Interface edits in an antibody Fv directed at peptidyl-tRNA hydrolase

The starting design is an antibody Fv modelled against helices and neighbouring loops and strands of peptidyl-tRNA hydrolase. All structures and binding outcomes here are computed, and none is measured.

Target: MKQVILIRRDLKMRRGKEIAQGSHASMTFLINRMRSLPSNDTEIMLNLKAVELQWIAKGMAKVCVKVNSEEELLKCHAAALAEGIESHLIRDSGRTEFDGVPTLTACALGPDDPERIDRITGELTLY

Starting design: VH: QVQLVQSGAEVKKPGASVKVSCKAFGYDFDYELLHWVRQAPGQGLEWVGWILFEAPFTNYAQKFQGRVTMTRDTSISTAYMELSRLRSDDTAVYYCARNEEPFPALLIWGQGTMVTVSS VL: DIQMTQSPSSVSASVGDRVTIACRASESINDNLNWYQQRPGKAPQLLIYAASYLESGVPSRFSGSGSGTDFTLTINSLQPEDFATYYCQQSRSAPPTFGGGTKLEIK

A model of the two together, with the target as the first chain:
Amino acid sequence: MKQVILIRRDLKMRRGKEIAQGSHASMTFLINRMRSLPSNDTEIMLNLKAVELQWIAKGMAKVCVKVNSEEELLKCHAAALAEGIESHLIRDSGRTEFDGVPTLTACALGPDDPERIDRITGELTLY
Amino acid sequence: QVQLVQSGAEVKKPGASVKVSCKAFGYDFDYELLHWVRQAPGQGLEWVGWILFEAPFTNYAQKFQGRVTMTRDTSISTAYMELSRLRSDDTAVYYCARNEEPFPALLIWGQGTMVTVSS
Amino acid sequence: DIQMTQSPSSVSASVGDRVTIACRASESINDNLNWYQQRPGKAPQLLIYAASYLESGVPSRFSGSGSGTDFTLTINSLQPEDFATYYCQQSRSAPPTFGGGTKLEIK
């Protein structure tokens, strides 16, 4: 099982920013589920798919790839959603960058079966 | 909290076109797929296609390719499905439905739009 | 395309009965199966996602099980509001596909 993180290299983000965006993307499927559940004290029960449980148990493998446009990022996102693969876009508010314009910076696909993800991202360049 | 409200029933003649609207109300305008699903009277559910609401990528079922067009207007949070060259077997209730976290399942459905095609 | 086959196509049952509906996929879909309930004249409603997880607000008398190709929806202690048509749907591969439906009737 793997998760693939797509980074917008055309935006020329500084390394620290890219790491922060990719980290946010990687966590989003878990965080969104946590936010959607009622929580009491310090405990939340999450429902996970089998592929996600296997990913967690087997070391949470991640691959980072680059994309060169918003269109390329969104094409991968749409293809993932169509195949029932988790896909989470990260939008920077643009307050301190990008001339104040909210900007899509990253996306994470999965965790899911590598063969399924590779049909979407297999031709993208490793980053 | 996302709610989908569809346009009213339509009666059309064979050969005409119909355009059904689906307006979103709620918390999130995001990059989720909006699906269109139809149901002929007394029949099961049939997937028509999807549009990515914020960026108009589309995908259509093979049987509708060339007859269906899905569009959206993000300024009023409204999606559209237009079906052309209508036939009597296009008579159905047309639903818009969207995925919602946590899983790829159609959680939020519009109320449906009855399209009747009769001579 | 992945074909989804539901059985039976209809079932008659009494209030309080236990009802089981089957769904079979033409190839493995792992746990990527959803169940919907459609009451007459209404839009479908999601009951179960990922084969076995109940959607929020769904009564605990509903349960789903299975993985791979064979799946089951079970209603324990049938209630009057459960008379509806039930659909399975796979979400593993495009295009999404639905079962033919199972109509649950009171007798």

Binder residues carry the prefix HC (heavy chain) or LC (light chain), and unprefixed residues are the target's. Numbering is sequential along each chain.

HC Y31 lies against L74, L89 and L104, while HC L33, HC W50 and HC F57 cover the helix from L74 to A82. The third heavy-chain loop reaches R33 and G84. The light chain meets the stretch from N47 to A50, as well as E83 and R116.

The first candidate combines HC F57→Y, HC F103→L and LC S93→Y, and ranks far lower than the start. The original phenylalanines rest on L74 and K75, and on R33, N47 and K49, respectively. Altering both may disturb that packing, but the candidate has no reliable pose to confirm it.

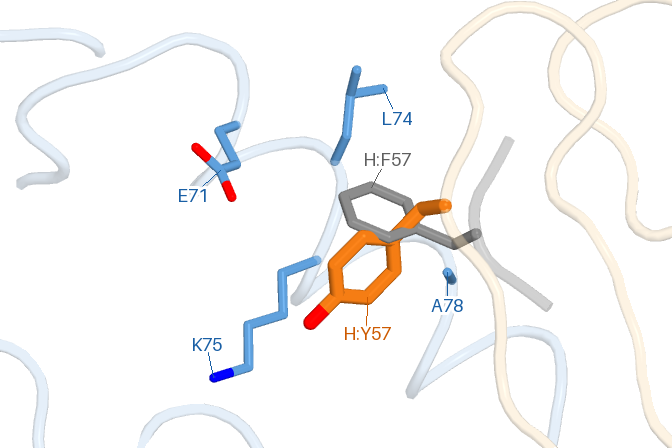
HC F57→Y beside E71, L74, K75 and A78, with the old side chain gray, the new one orange and target residues blue. These views use one predicted model apiece and draw its polar contacts as dashes; the text goes by what most predictions agree on, which may be fewer bonds.

HC E32→K with HC L33→I underperforms heavily in silico. The pair reverses a charge at the edge of L81 and moves the branch point of a side chain seated on L81 and A82. The new contacts are uncertain.

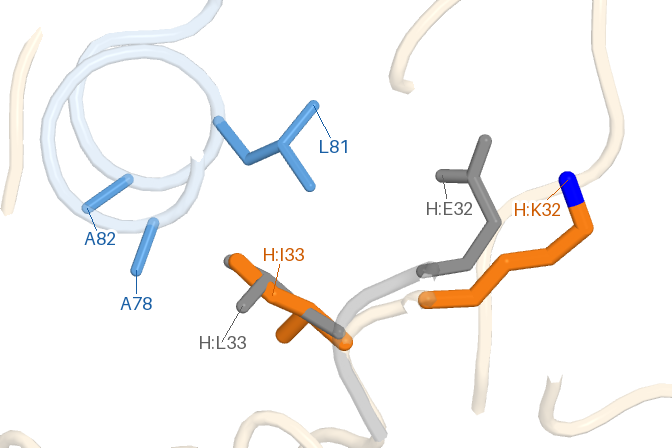
HC L33→I and HC E32→K near A78, L81 and A82.

With HC Y31→M, HC F57→V and LC Y53→L, the design ranks far lower. Three aromatic rings go, along with the hydroxyls that can hydrogen-bond to R91 and the L48 backbone. Lost packing is a plausible cause, though the binder cannot be placed with confidence.

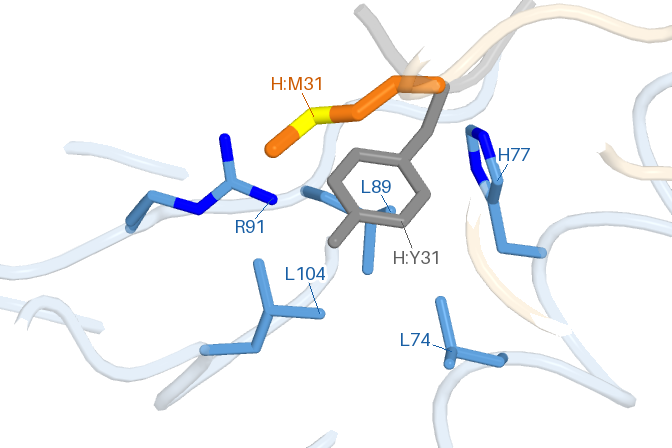
HC Y31→M among L74, H77, L89, R91 and L104.

HC L52→T, LC D31→Y and LC Y53→W together also rank far lower. LC D31 originally lies against K49 and hydrogen-bonds to the A50 backbone, while LC Y53 covers N47 and L48. Larger rings may crowd this stretch, but no dependable structure emerges.

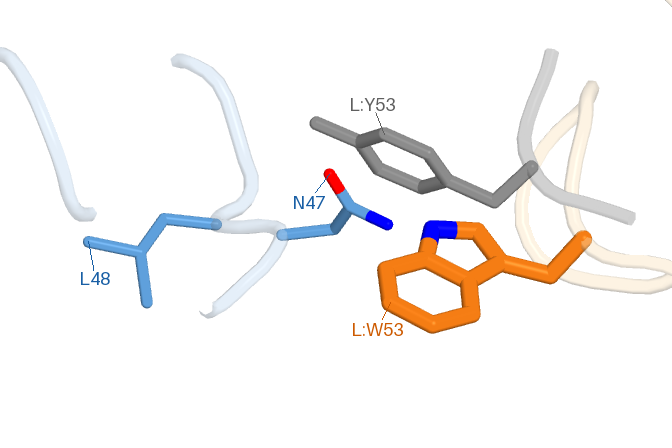
LC Y53→W beside N47 and L48.

A candidate carrying LC D31→E, LC R92→D and LC S93→D underperforms by a wide margin in silico, and its pose is unresolved. Replacing the arginine next to R116 removes a like-charge pairing, yet the added acids could be repelled by nearby E83.

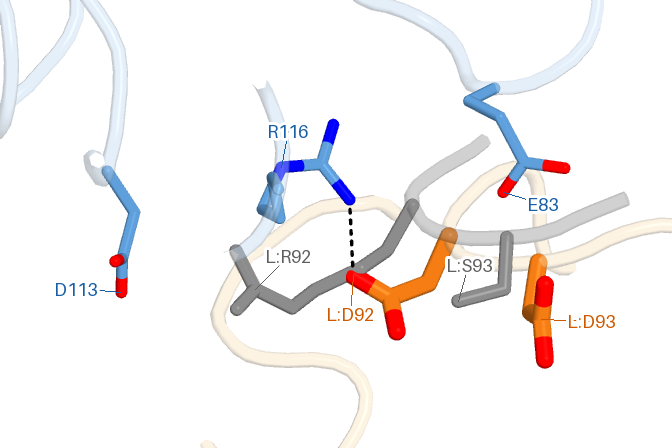
LC R92→D and LC S93→D near E83, D113 and R116.

HC L52→I, LC N32→I and LC R92→Q rank far lower as a set. HC I52 gains packing on A78 and LC Q92 keeps the R116 contacts, but LC I32 trades a hydrogen bond to K49 for simple packing. Elsewhere, HC E101 loses its bond to H88 and HC L33 leaves A82. The polar losses may outweigh the added packing.

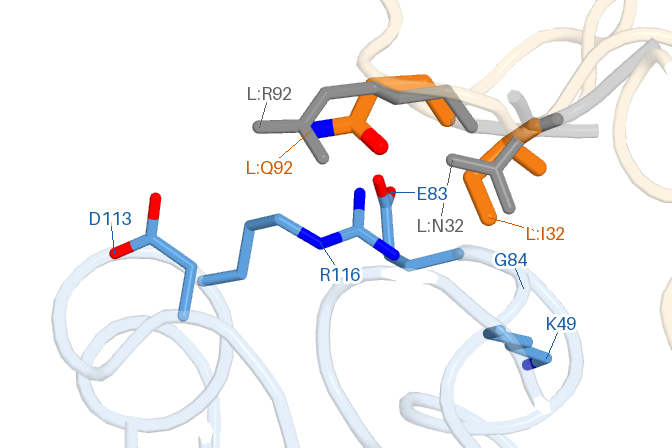
LC R92→Q and LC N32→I with K49, E83, G84 and R116.

The combination of HC L33→V, HC E101→H and LC R92→Y ranks about level with the start, which remains the running best. The tyrosine preserves the R116 contacts without a positive charge. The histidine removes an acid near E86 but gives up the H88 bond, and the shorter valine reaches L81 but not A82. Gains and losses may cancel.

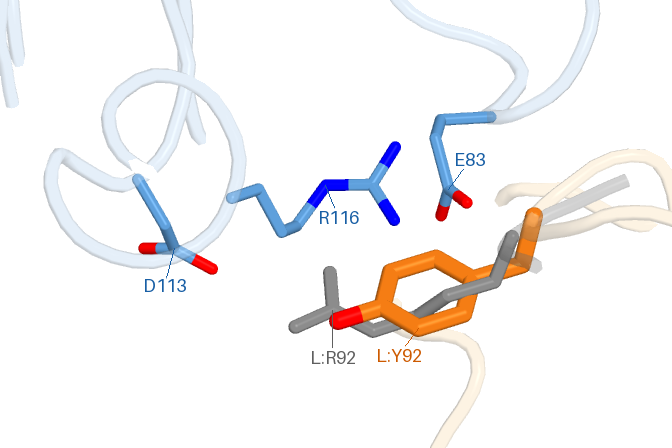
LC R92→Y beside E83, D113 and R116.

LC D31→F, LC S91→Y and LC A94→N yield a candidate that ranks far lower. It removes the acid beside K49 and puts a large ring where serine only grazes E83 and G84. Either could be costly, but the predicted placement is too uncertain to tell.

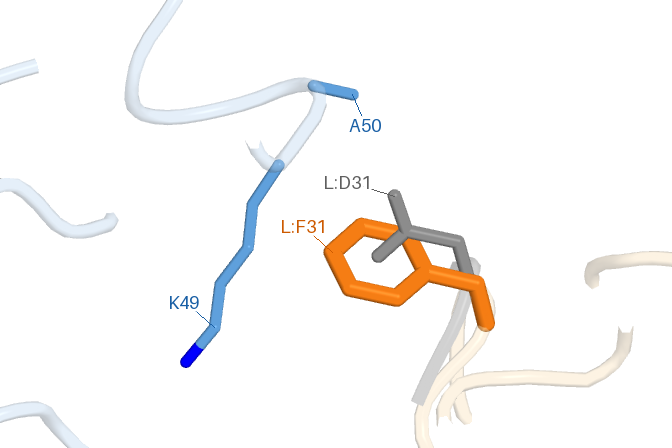
LC D31→F beside K49 and A50.

With HC Y31→H, HC L33→I and LC A94→V, the Fv underperforms sharply in silico and has no trustworthy pose. Histidine is smaller and more polar than tyrosine, so it may cover L74, L89 and L104 less well.

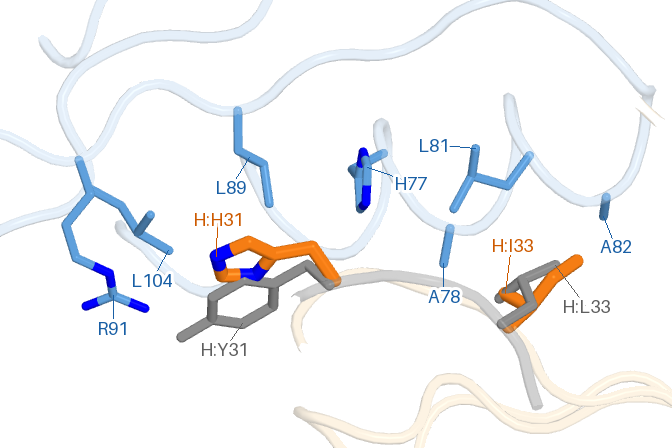
HC Y31→H and HC L33→I with H77, L81, A82, L89, R91 and L104.

HC L33→V, HC W50→F and LC S91→K rank far lower. The heavy-chain edits shrink the hydrophobic cover over A78, L81 and A82, although the resulting contacts are unknown. The valine also appears in the candidate that ranks level, which casts more suspicion on the other edits or the combination.

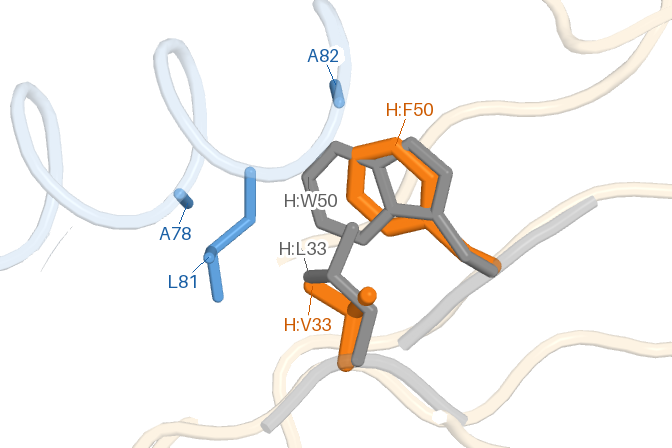
HC W50→F and HC L33→V near A78, L81 and A82, with the variant laid onto the earlier design's pose.

HC E32→P, LC N32→V and LC S91→I rank lower than the running best. LC I91 gains packing and a backbone hydrogen bond with G84, but neither the proline nor the valine holds a steady contact. The bonds from LC N32 to K49 and from LC A94 to E83 disappear, which may account for the decline.

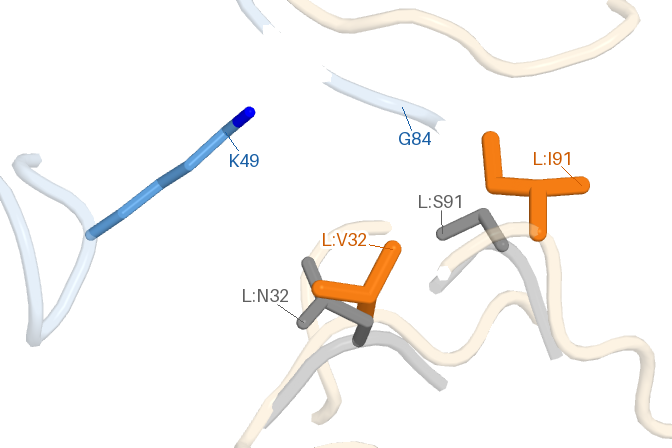
LC S91→I and LC N32→V with K49 and G84.

A candidate with HC Y31→V, HC P102→Y and LC Y53→L underperforms severely in silico. It replaces two well-engaged tyrosines with smaller aliphatic residues and adds bulk where proline meets R33. Without a credible pose, the structural cause stays open.

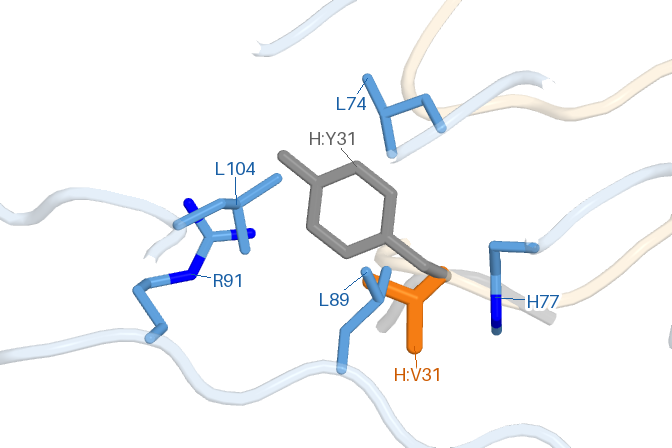
HC Y31→V among L74, H77, L89, R91 and L104.

HC D28→E, HC E101→N and LC R92→Y outperform the start in silico, and all three are carried forward. LC Y92 retains the packing and backbone hydrogen bond with R116. HC N101 makes no steady contact, giving up the H88 bond but removing the acid near E86, and HC position 28 has no steady contact in either form. Relief of two charge repulsions is a reasonable explanation. The level-ranking candidate has the same relief, perhaps offset there by HC V33 or HC H101.

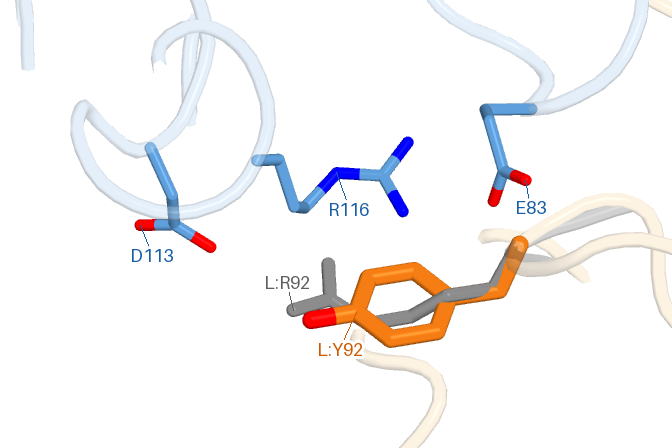
LC R92→Y with E83, D113 and R116.

Adding HC E32→H, LC Y53→F and LC A94→S gives a candidate that ranks higher and becomes the running best. LC F53 stays on N47 and L48 without the hydrogen bond, suggesting that the ring matters more than its hydroxyl. HC H32 still only brushes L81, and LC S94 keeps the backbone bond to E83. Elsewhere, HC L33 gains A78 and HC F57 gains E71, while HC A55 leaves L74 and both HC F103 and LC Y49 leave N47. These mixed changes do not clearly explain the gain.

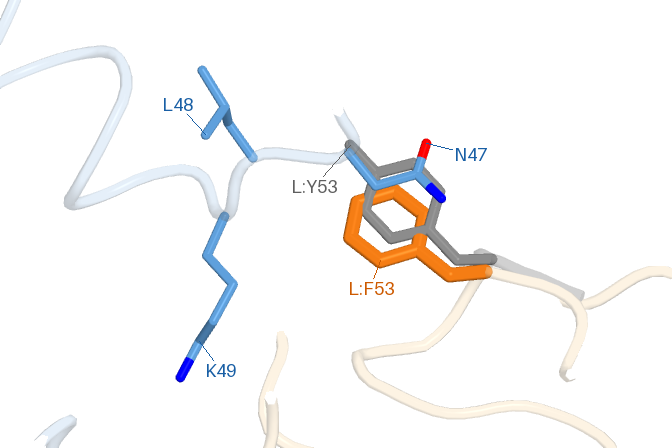
LC Y53→F beside N47, L48 and K49.

HC Y31→W, LC D31→E and LC N32→P rank far lower than the new running best. Tryptophan keeps the leucine contacts but loses packing on H77 and R91 and the hydrogen bond to R91. Glutamate preserves the contacts with K49 and A50, whereas proline forfeits the K49 hydrogen bond. That loss recurs in both earlier candidates that replace LC N32, although none isolates it.

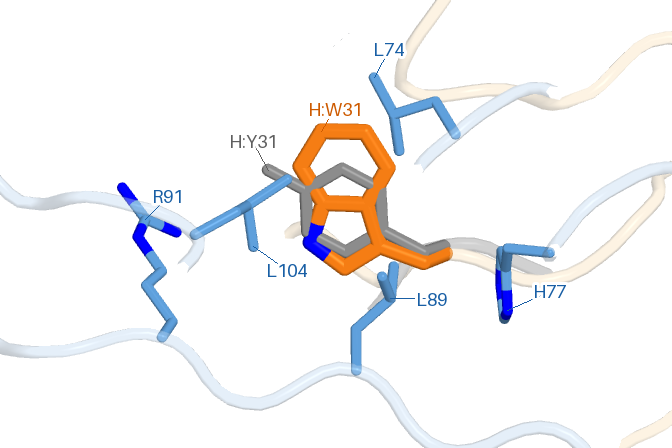
HC Y31→W among L74, H77, L89, R91 and L104.

HC N99→Q with HC P102→S outperforms the running best in silico, and both edits are kept. The longer glutamine hydrogen-bonds to the L81 backbone, where asparagine has no steady contact. Serine replaces proline's packing on R33 with hydrogen bonds to R33 and E86. HC L52, HC A55 and HC N101 also gain packing on A78, L74 and L81, respectively. The new polar bonds probably contribute, though the two edits cannot be credited separately.

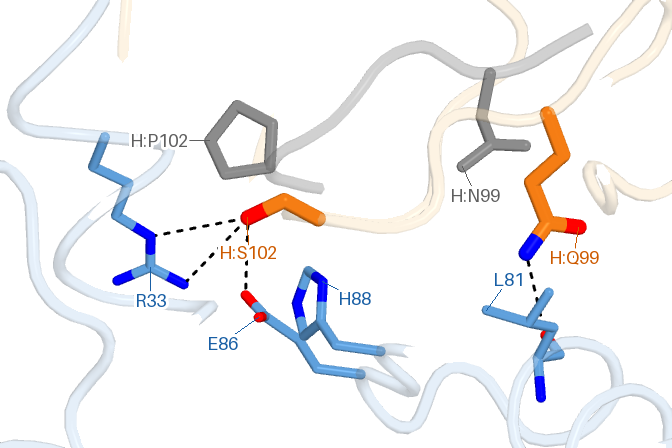
HC P102→S and HC N99→Q with R33, L81, E86 and H88.

This candidate is the best overall, ranking far higher than the start with a confidently predicted interface. It carries HC D28→E, HC E32→H, HC N99→Q, HC E101→N, HC P102→S, LC Y53→F, LC R92→Y and LC A94→S.

Final design: VH: QVQLVQSGAEVKKPGASVKVSCKAFGYEFDYHLLHWVRQAPGQGLEWVGWILFEAPFTNYAQKFQGRVTMTRDTSISTAYMELSRLRSDDTAVYYCARQENSFPALLIWGQGTMVTVSS VL: DIQMTQSPSSVSASVGDRVTIACRASESINDNLNWYQQRPGKAPQLLIYAASFLESGVPSRFSGSGSGTDFTLTINSLQPEDFATYYCQQSYSSPPTFGGGTKLEIK

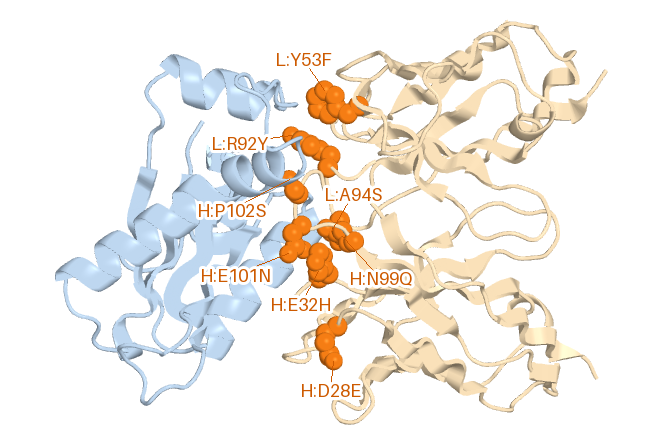
The whole final complex, with the target pale blue, the binder pale orange and side chains that differ from the start as orange spheres.

Because every candidate combines edits, preferences at single positions are inferences. The predictions favor broad hydrophobic cover of the helix from L74 to A82 by HC L33, HC W50 and HC F57, with HC Y31 on the cluster of L74, L89 and L104. Around that core they favor well-placed polar side chains: HC Q99 for the L81 backbone, HC S102 for R33 and E86, and LC D31 and LC N32 at K49. Uncharged rings suit LC position 53, against N47 and L48, and LC position 92, against R116.

The predictions argue against like charges beside E86 or R116, smaller side chains in place of the aromatic contacts, and bulky residues at LC positions 31 and 91. They also favor leaving HC Y31 and LC N32 intact, since every candidate that replaces either ranks lower.